Scientist: The target is a tyrosine-specific protein phosphatases domain-containing protein from Gallionellaceae, and the sequence shown may be only one domain of it.

Target: MPLKNVMFTGREQAESRHGWPDWAIISITEPDYYPANLQPGWHSVLRLEFDDIVETRDPYVLFTHQQARVIIEFVRECHIRSCEGILVHCKAGVSRSAAVAKWISEKHHLAFPAGYDLYNRHVYAVLRDEYMLG

Starting design, a nanobody (VHH): QVQLVESGGGLVQAGGSLRLSCAASGSTSILDSMGWYRQAPGKQRELVAVITSGGSTNYADSVEGRSTISSDNAKNTVYLQLSSLKPEDTAVYYCNAARIIRGGGYVEINYWGQGTQVTVSS

Co-folded model of the target and the binder:
């Protein structure tokens, strides 16, 4: 079955959701912070740590091409294993998670909020560049 | 891929015991853990017990002291023994297997069975 949905949200909302066995979750948190306390039952879980920045700024961790490759492969595996939807979360559910969800929505021709412009531009660009190279 | 088939569910009287079995097939050598979750009507799915490939076990507080998870690696099968059953244990019990991949991120891949009904009557 093709991937049908992608959503993005904040950490608190993600932690309060029931895990759905046909939905995967991509959990984005700050480096060296406690992992999000996700409920059990998800199809698949990807955890990544990077900060909400768009250029190198010490001591913050910028989203990398390696992390983009991990996301791309994760989404491919979800599709192969008949995942219905992917929920992406970050802290506020505004910037990092939106960028990943935007990229997924475009790759799989899924709905994404019209005119939404608050996504992290670096995260989105790196994902697009890595997918084109791969 | 991995397929999981649960068995051993059914109707049992309060105070009784039940043994659930979960047989795994497919690419089972990649699995890092197997375990049991349950879901009662209107409730979220909750952990019951998990066993790792190294033999470590973990139990939910609600069943600690009256449950035992074990594995038969030769048969790729995991067992859950529940005793002193209560009506509150009534639920669909789901087998879970997980593969953990580390490298650039943390990935947990879950395989879920279709579930087996356990009904505890008084």
């Amino acid at each position: 079955m093709p991937l049908k949905n992608v959503m993005f949200t904040g950490r608190e909302q993600a932690e309060s959701r029931h895990g759905w066995p046909d939905w995967a979750i991509i959990s984005i948190t700050e480096p060296d912070y406690y992992p999000a306390n996700l409920q059990p039952g998800w199809h698949s879980v990807l955890r990544l740590e990077f900060d909400d920045i768009v250029e190198t700024r010490d001591p913050y961790v910028l989203f990398t091409h390696q992390q983009a490759r991990v996301i791309i492969e994760f989404v491919r595996e979800c599709h192969i294993r008949s995942c219905e939807g992917i929920l992406v979360h970050c802290k506020a559910g505004v910037s990092r998670s939106a960028a990943v969800a935007k990229w997924i929505s475009e790759k799989h021709h899924l709905a994404f909020p019209a005119g939404y412009d608050l996504y992290n531009r670096h995260v989105y660009a790196v994902l697009r560049d890595e997918y084109m190279l791969g | 891929q991995v397929q999981l088939v649960e068995s051993g569910g059914g109707l049992v009287q309060a105070g009784g015991s039940l043994r659930l079995s979960c047989a795994a097939s497919g690419s089972t050598s990649i699995l890092d853990s197997m375990g049991w979750y349950r879901q009662a009507p209107g409730k979220q799915r909750e952990l019951v017990a998990v066993i790792t490939s190294g033999g470590s076990t973990n139990y939910a507080d609600s069943v600690e002291g009256r449950s035992t998870i074990s594995s038969d690696n030769a048969k790729n099968t995991v067992y859950l023994q529940l005793s002193s059953l209560k009506p509150e244990d009534t639920a669909v019990y789901y087998c879970n297997a997980a593969r953990i991949i580390r490298g650039g991120g943390y990935v947990e891949i879950n395989y879920w069975g279709q579930g087996t009904q356990v009904t505890v009557s008084s």

Colleague: Every structure, contact and ranking here is computed by a structure prediction model; no assay has measured any of it. Residues are numbered sequentially along each chain.

Scientist: The first variant makes two mutations in the binder's CDR3, G105D and N110R. How does it fare against the starting design?

Colleague: It is strongly disfavored by the calculation, so the starting design stays. The original N110 is busy: its side chain hydrogen-bonds to the backbone of the target's W42, while its own backbone bonds with the target's H43 and R81. G105 only grazes the target's R47, L48 and V70. The variant has no reliable predicted placement, so its new contacts can't be read. One plausible factor is that R110 is too large and charged for asparagine's place, but G105D could matter too.

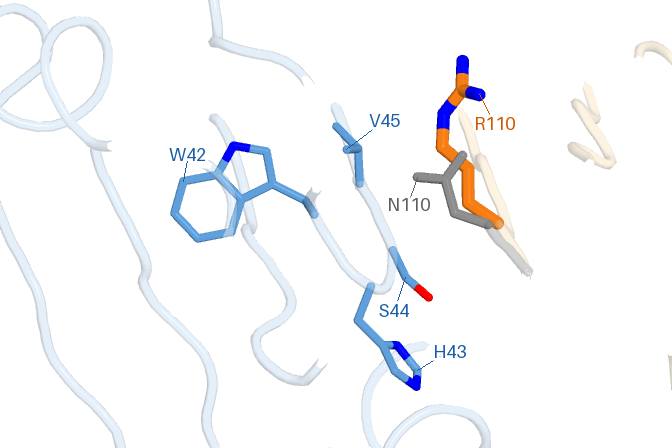
Close-up of N110R laid onto the earlier design's pose, with the old side chain gray, the new one orange and the target's W42, H43, S44 and V45 blue. These views use one predicted model apiece and draw its polar contacts as dashes; the text follows the consensus of the predictions, so the two can differ.

Scientist: What about Y106D with Y111D, again in CDR3?

Colleague: The calculation disfavors this pair, and the starting design remains the best. Y106 lies against the target's R47 and also pairs with it backbone to backbone; D106 keeps only the backbone pairing. Y111 rests on the target's R81, and D111 swaps that for a salt bridge. The likely lesson is that a well-placed opposite charge doesn't make up for losing two broad aromatic rings, though the pair doesn't show which loss costs more.

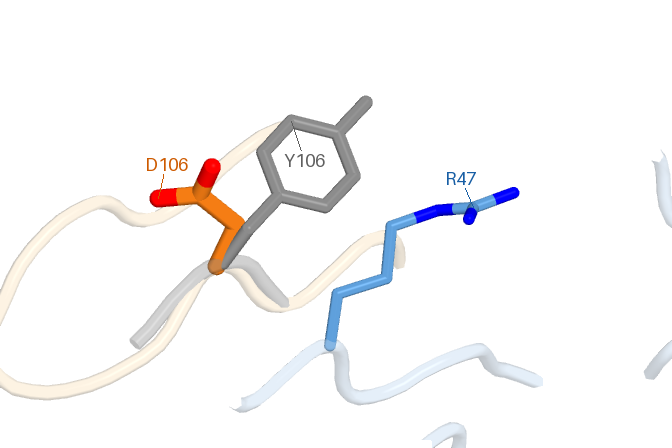
Close-up of Y106D beside the target's R47.

Scientist: Next come G105N and E108K. Does the binder tolerate them?

Colleague: No, the pair is strongly disfavored by the calculation, and nothing is carried forward. In the starting design, E108 pairs through its backbone with the target's V45 and covers that residue with its side chain. E108K reverses the charge there, which may contribute. But the model can't settle on a pose for the variant, so the contacts don't say which mutation does the damage.

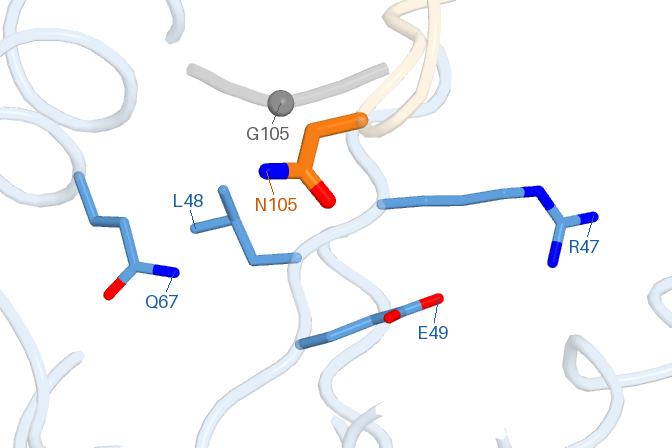
Close-up of G105N laid onto the earlier design's pose, with the target's R47, L48, E49 and Q67.

Scientist: Here is G105N again, now with V107R. What changes?

Colleague: This one does get a readable interface, yet it too is strongly disfavored by the calculation. The starting design stays in place. N105 gains contact with the target's L48 and V70, where glycine had only brushed past. V107, however, had been nestled against the target's F74, and R107 merely skims V45, L46 and E77. A charged side chain probably suits that greasy patch poorly.

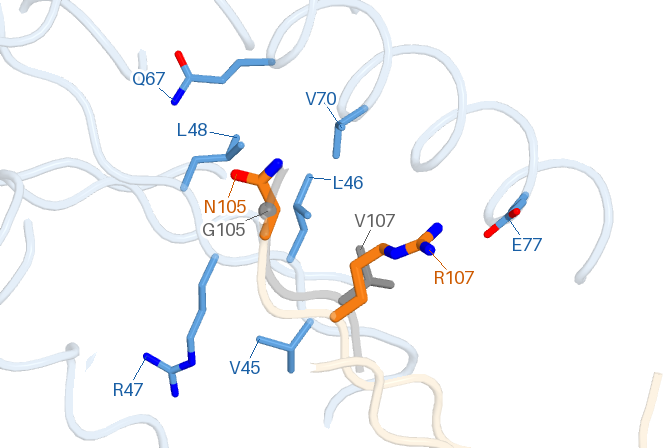
Close-up of V107R and G105N, with the target's V45, L46, R47, L48, Q67, V70 and E77.

Scientist: The next variant reaches into CDR2 with T52D and adds G103R at the start of the CDR3 stretch. What is the verdict?

Colleague: The calculation favors it, so T52D and G103R are both carried forward. The contacts don't explain why. Position 52 has no lasting contact with the target before or after. G103 lightly touches the target's Q66 and V70, and R103 touches only V70, just as lightly. The gain belongs to the pair, since neither mutation is tried alone.

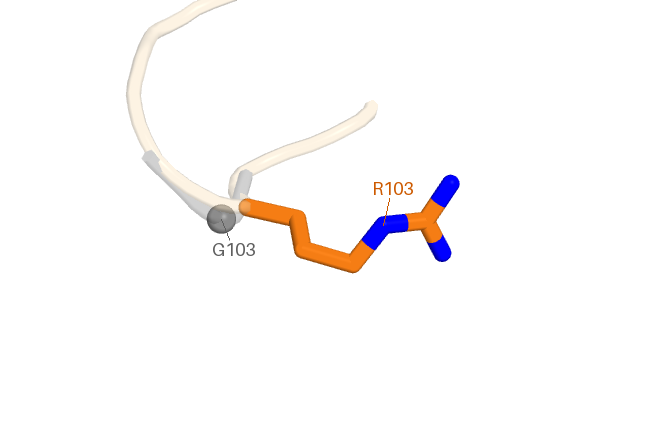
Close-up of G103R, with no target residue close enough to be drawn.

Scientist: On that background, V107I and I109Y change two neighboring CDR3 side chains. Better or worse?

Colleague: Better: the calculation favors the pair, and both mutations join the best design so far. V107 touched only the target's F74, while I107 reaches L46 and V70 as well. I109 leaned on the target's R81; Y109 covers S44, F74, E77 and R81. Larger side chains that fill more of this surface are a reasonable explanation, with the credit shared between them.

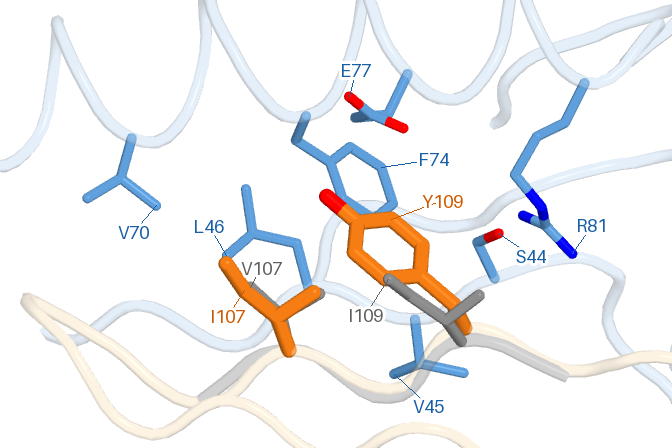
Close-up of I109Y and V107I, with the target's S44, V45, L46, V70, F74, E77 and R81.

Scientist: If size helps at 107, what does I107F do, combined with E108Q?

Colleague: Together they are strongly disfavored by the calculation, so I107 and E108 stay. F107 touches the same target residues as isoleucine: L46, V70 and F74. Q108 keeps its backbone pairing with the target's V45 but loses the side-chain contact there. That seems a small change for so large a drop, and the contacts don't account for the rest.

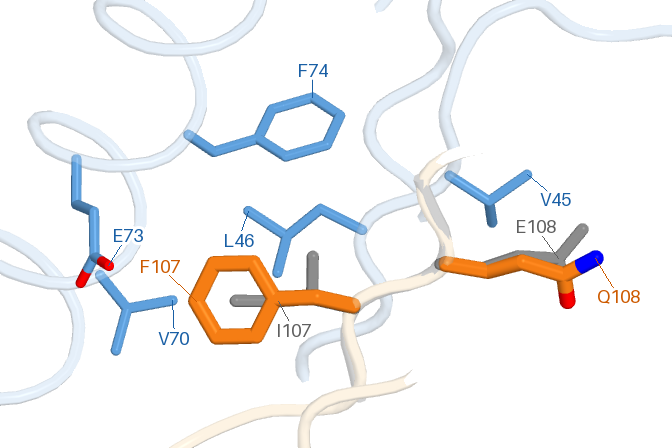
Close-up of I107F and E108Q, with the target's V45, L46, V70, E73 and F74.

Scientist: And E108I with Y109R?

Colleague: Strongly disfavored by the calculation, and the best design so far is unchanged. The variant loses any dependable pose, so there are no new contacts to compare. What it puts at risk is clear: E108 on the target's V45, and Y109 across S44, F74, E77 and R81. Arginine at 109 would bring a positive charge toward the target's own R81, a possible source of trouble, but E108I may share the blame.

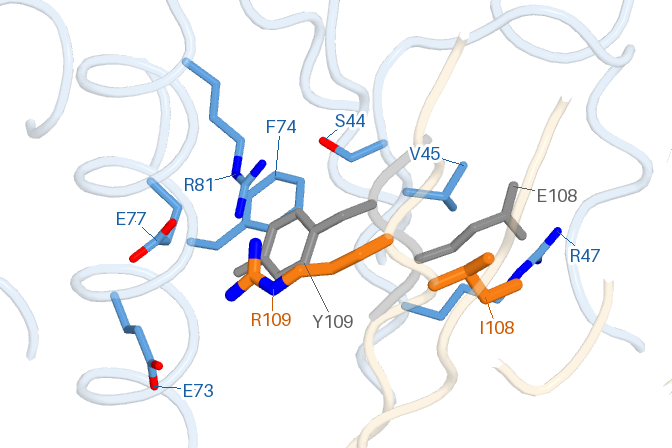
Close-up of Y109R and E108I, with the target's S44, V45, R47, E73, F74, E77 and R81.

Scientist: R103K and Y111F look like milder mutations. Do they register?

Colleague: Hardly: the calculation rates the variant about level with the best design so far, which therefore stays. K103 keeps the positive charge and the same light touch on the target's V70. F111 still lies on the target's R81, although Y109 loses its own contact with that arginine. It seems that the ring at 111 matters more than its hydroxyl.

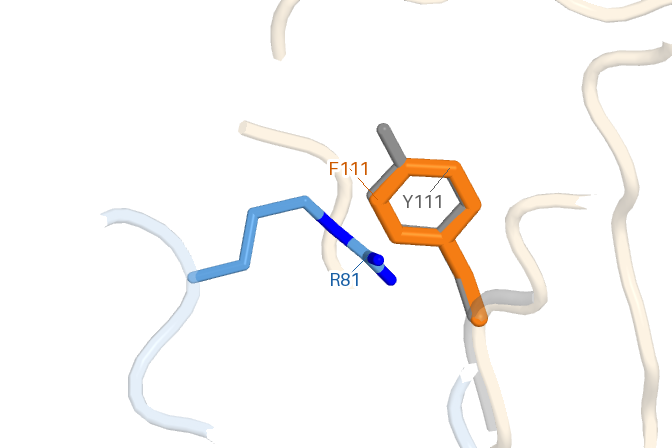
Close-up of Y111F beside the target's R81.

Scientist: Now Y109A and N110Y, which shrink one side chain and enlarge the next. What happens?

Colleague: The calculation strongly disfavors the combination, and neither mutation is kept. A109 only skims the target's H43, S44 and R81, losing F74 and E77. Y110 retains its backbone bonds with the target's H43 and R81 and lies against H43, but the side-chain bond to W42's backbone is gone. Elsewhere, the binder's Q44 loses the target's H18, and I107 loses V70. Alanine is probably too small to cover what tyrosine covered.

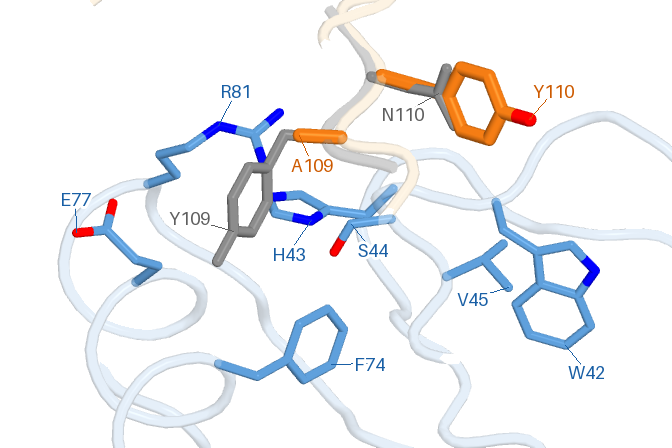
Close-up of N110Y and Y109A, with the target's W42, H43, S44, V45, F74, E77 and R81.

Scientist: What if G104F adds a ring while I107P replaces the isoleucine?

Colleague: That variant is strongly disfavored by the calculation, leaving the best design so far as it was. F104 does find contacts, with the target's P35, R47, L48 and E49. P107 keeps L46 and F74 but drops V70. The backbone pairing with the target's R47 moves from Y106 to G105, Y106 loses its side-chain contact there, and the binder's Q44 lets go of Q39. A bulky ring in place of glycine may displace the loop, though proline could equally be responsible.

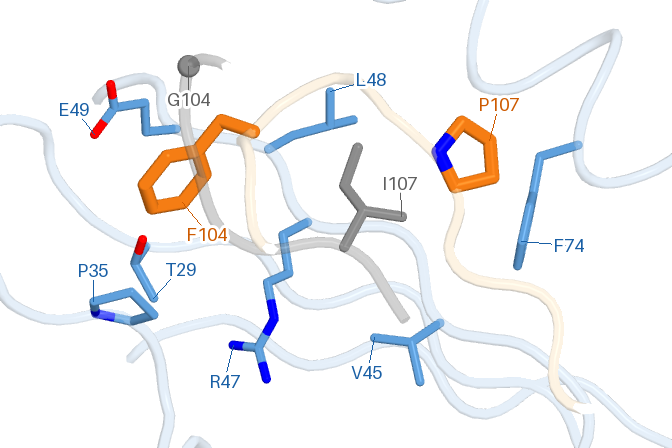
Close-up of G104F and I107P, with the old binder laid onto the new pose and the target's T29, P35, V45, R47, L48, E49 and F74.

Scientist: G104S and Y109F are subtler. How do they rank?

Colleague: They are disfavored by the calculation, though not as heavily as many others, and Y109 stays. S104 gains contact with the target's Q66. F109 still covers S44, F74 and E77 but no longer R81. The missing hydroxyl may make phenylalanine a poorer neighbor for that charged residue, but G104S can't be ruled out as the cause.

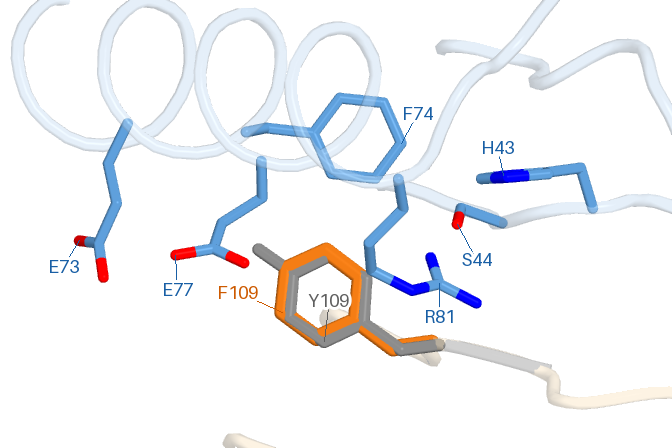
Close-up of Y109F, with the target's H43, S44, E73, F74, E77 and R81.

Scientist: Then R103D with Y109L: a reversed charge and a greasy side chain without a ring?

Colleague: The pair is disfavored by the calculation, and the best design so far holds. D103 touches the target's V70 as lightly as arginine does. L109 only grazes H43, S44, E77 and R81 and loses F74, while I107 loses V70. Leucine has no flat ring to spread over this surface, which probably hurts, though the charge reversal at 103 may add to it.

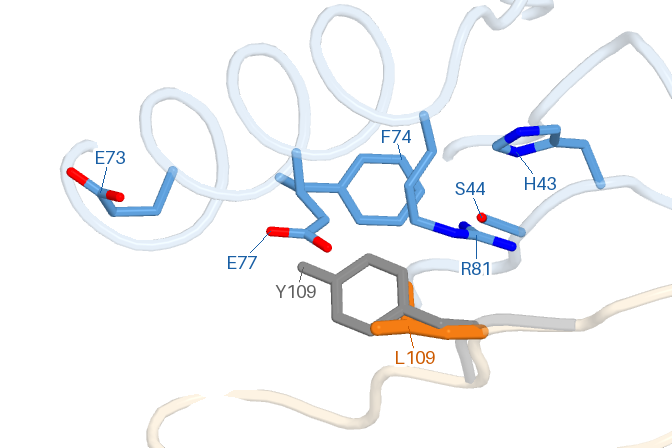
Close-up of Y109L, with the target's H43, S44, E73, F74, E77 and R81.

Scientist: Y109R returns, this time with Y111S. Does a different partner help?

Colleague: It doesn't; the variant is strongly disfavored by the calculation. R109 hydrogen-bonds to the target's S44 and rests on F74 and E77, but it sits close to R81, and two positive charges repel. S111 has no lasting contact. W112 gains a bond to the backbone of the target's G41, while I107 loses V70 and N110's backbone loses R81. Both tyrosines stay in the best design so far.

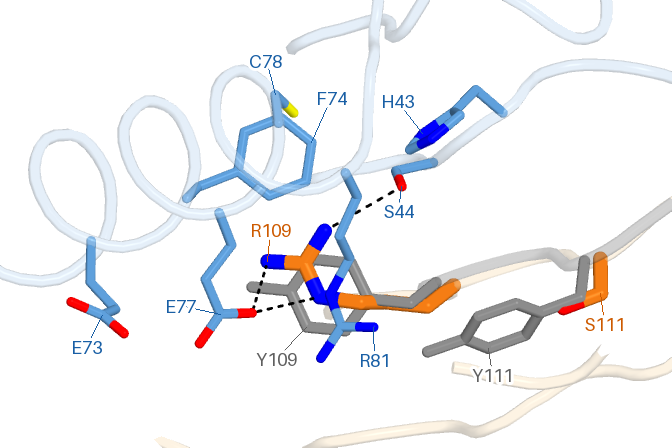
Close-up of Y109R and Y111S, with the target's H43, S44, E73, F74, E77, C78 and R81.

Scientist: What about Y106R and Y111G?

Colleague: Strongly disfavored by the calculation, so both tyrosines remain. The predicted pose is too uncertain to read. Y106 normally covers the target's R47, and an arginine there would set like charges near each other, while glycine at 111 has no side chain to lay on R81. Either could contribute.

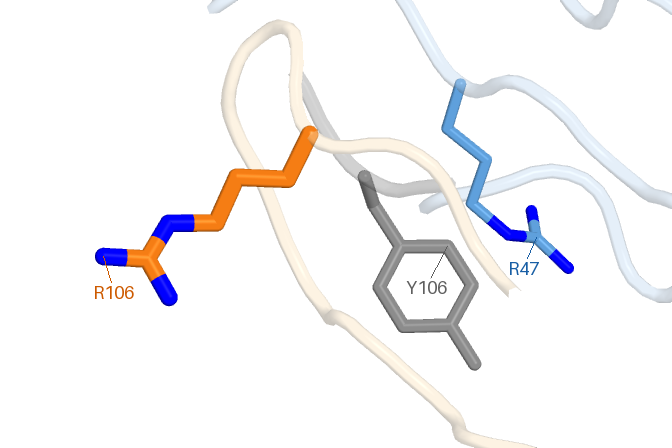
Close-up of Y106R beside the target's R47.

Scientist: And G104P with Y106V?

Colleague: This, too, the calculation strongly disfavors, and the best design so far stands. Once more no trustworthy pose emerges. Valine is smaller than tyrosine and has no ring to cover the target's R47, but proline at 104 may be just as much to blame.

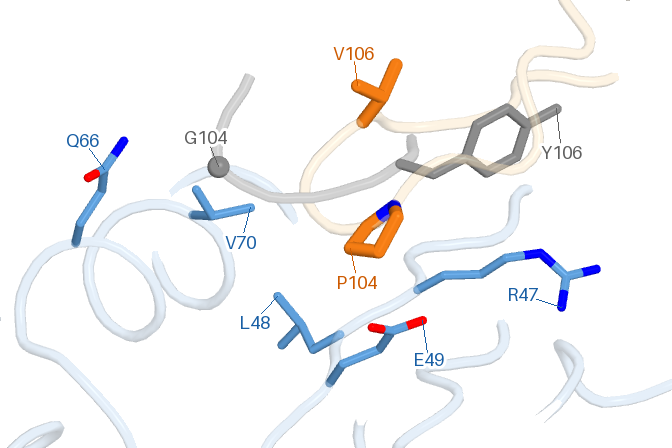
Close-up of Y106V and G104P, with the target's R47, L48, E49, Q66 and V70.

Scientist: I107L barely alters the chemistry. How does it do alongside Y111T?

Colleague: Poorly: the pair is strongly disfavored by the calculation, and I107 and Y111 stay. L107 keeps the target's L46 but loses V70 and F74, so the shape of the side chain may matter as well as its greasiness. T111 loses the contact with R81. The two losses can't be separated.

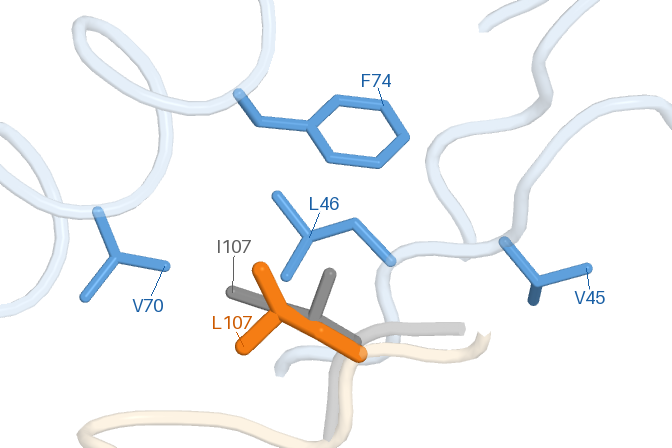
Close-up of I107L, with the target's V45, L46, V70 and F74.

Scientist: Last, G104K and G105Y fill both glycine positions. What does the model say?

Colleague: The calculation is indifferent, placing the variant about level with the best design so far, which is kept. K104 has no lasting contact. Y105 settles on the target's L48 and V70, but I107 loses V70 and Y109 loses S44. The new contact may simply offset the old ones.

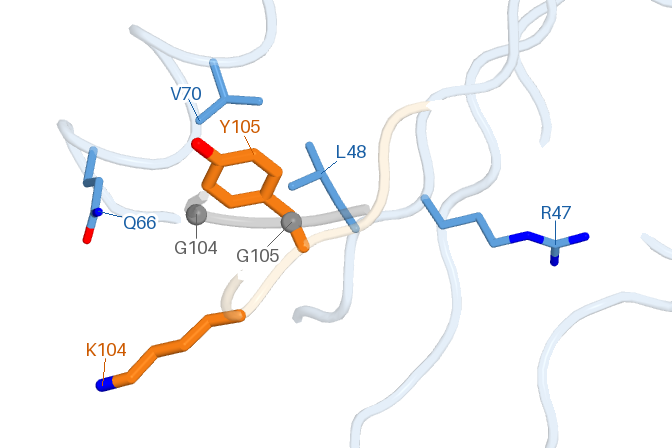
Close-up of G105Y and G104K, with the target's R47, L48, Q66 and V70.

Scientist: So which design ends up best?

Colleague: The one carrying T52D, G103R, V107I and I109Y. It is strongly favored by the calculation over the starting design, and its predicted interface is confident.

Best design: QVQLVESGGGLVQAGGSLRLSCAASGSTSILDSMGWYRQAPGKQRELVAVIDSGGSTNYADSVEGRSTISSDNAKNTVYLQLSSLKPEDTAVYYCNAARIIRRGGYIEYNYWGQGTQVTVSS

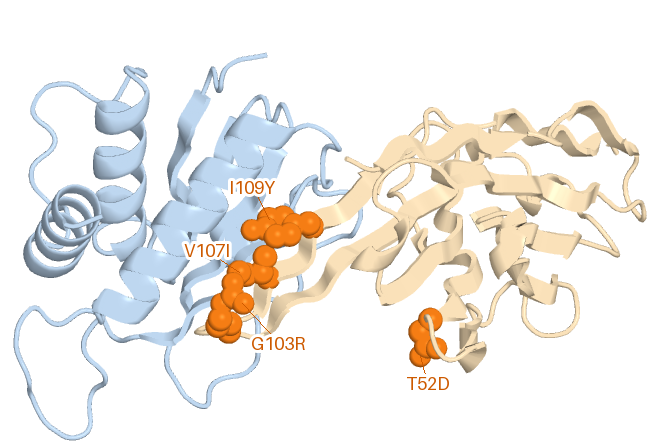
The whole complex, with the target pale blue, the binder pale orange and the side chains that differ from the start shown as orange spheres.

Scientist: What does this target want from a binder, then?

Colleague: The predictions favor a CDR3 that pairs, backbone to backbone, with the target's strand at V45 and R47, through binder positions 108 and 106. Position 107 wants a greasy side chain that reaches L46, V70 and F74; isoleucine does best, and arginine, proline, phenylalanine and leucine all appear in disfavored pairs. Position 109 wants tyrosine, broad enough to cover S44, F74, E77 and R81. Alanine, leucine, phenylalanine and arginine all fall short there, always with a partner mutation.

At 111, an aromatic ring over R81 looks best: phenylalanine passes, while aspartate, serine, threonine and glycine sit in disfavored pairs. Tyrosine at 106, glutamate at 108 and asparagine at 110 are also worth keeping, since every variant that changes them is disfavored. Avoid placing positive charge near R81 or in the greasy patch. Glycines 104 and 105 are less clear, because filling both at once is neutral. The benefit of T52D with G103R remains unexplained, and as almost everything is tested in pairs, single mutations would be the way to settle these doubts.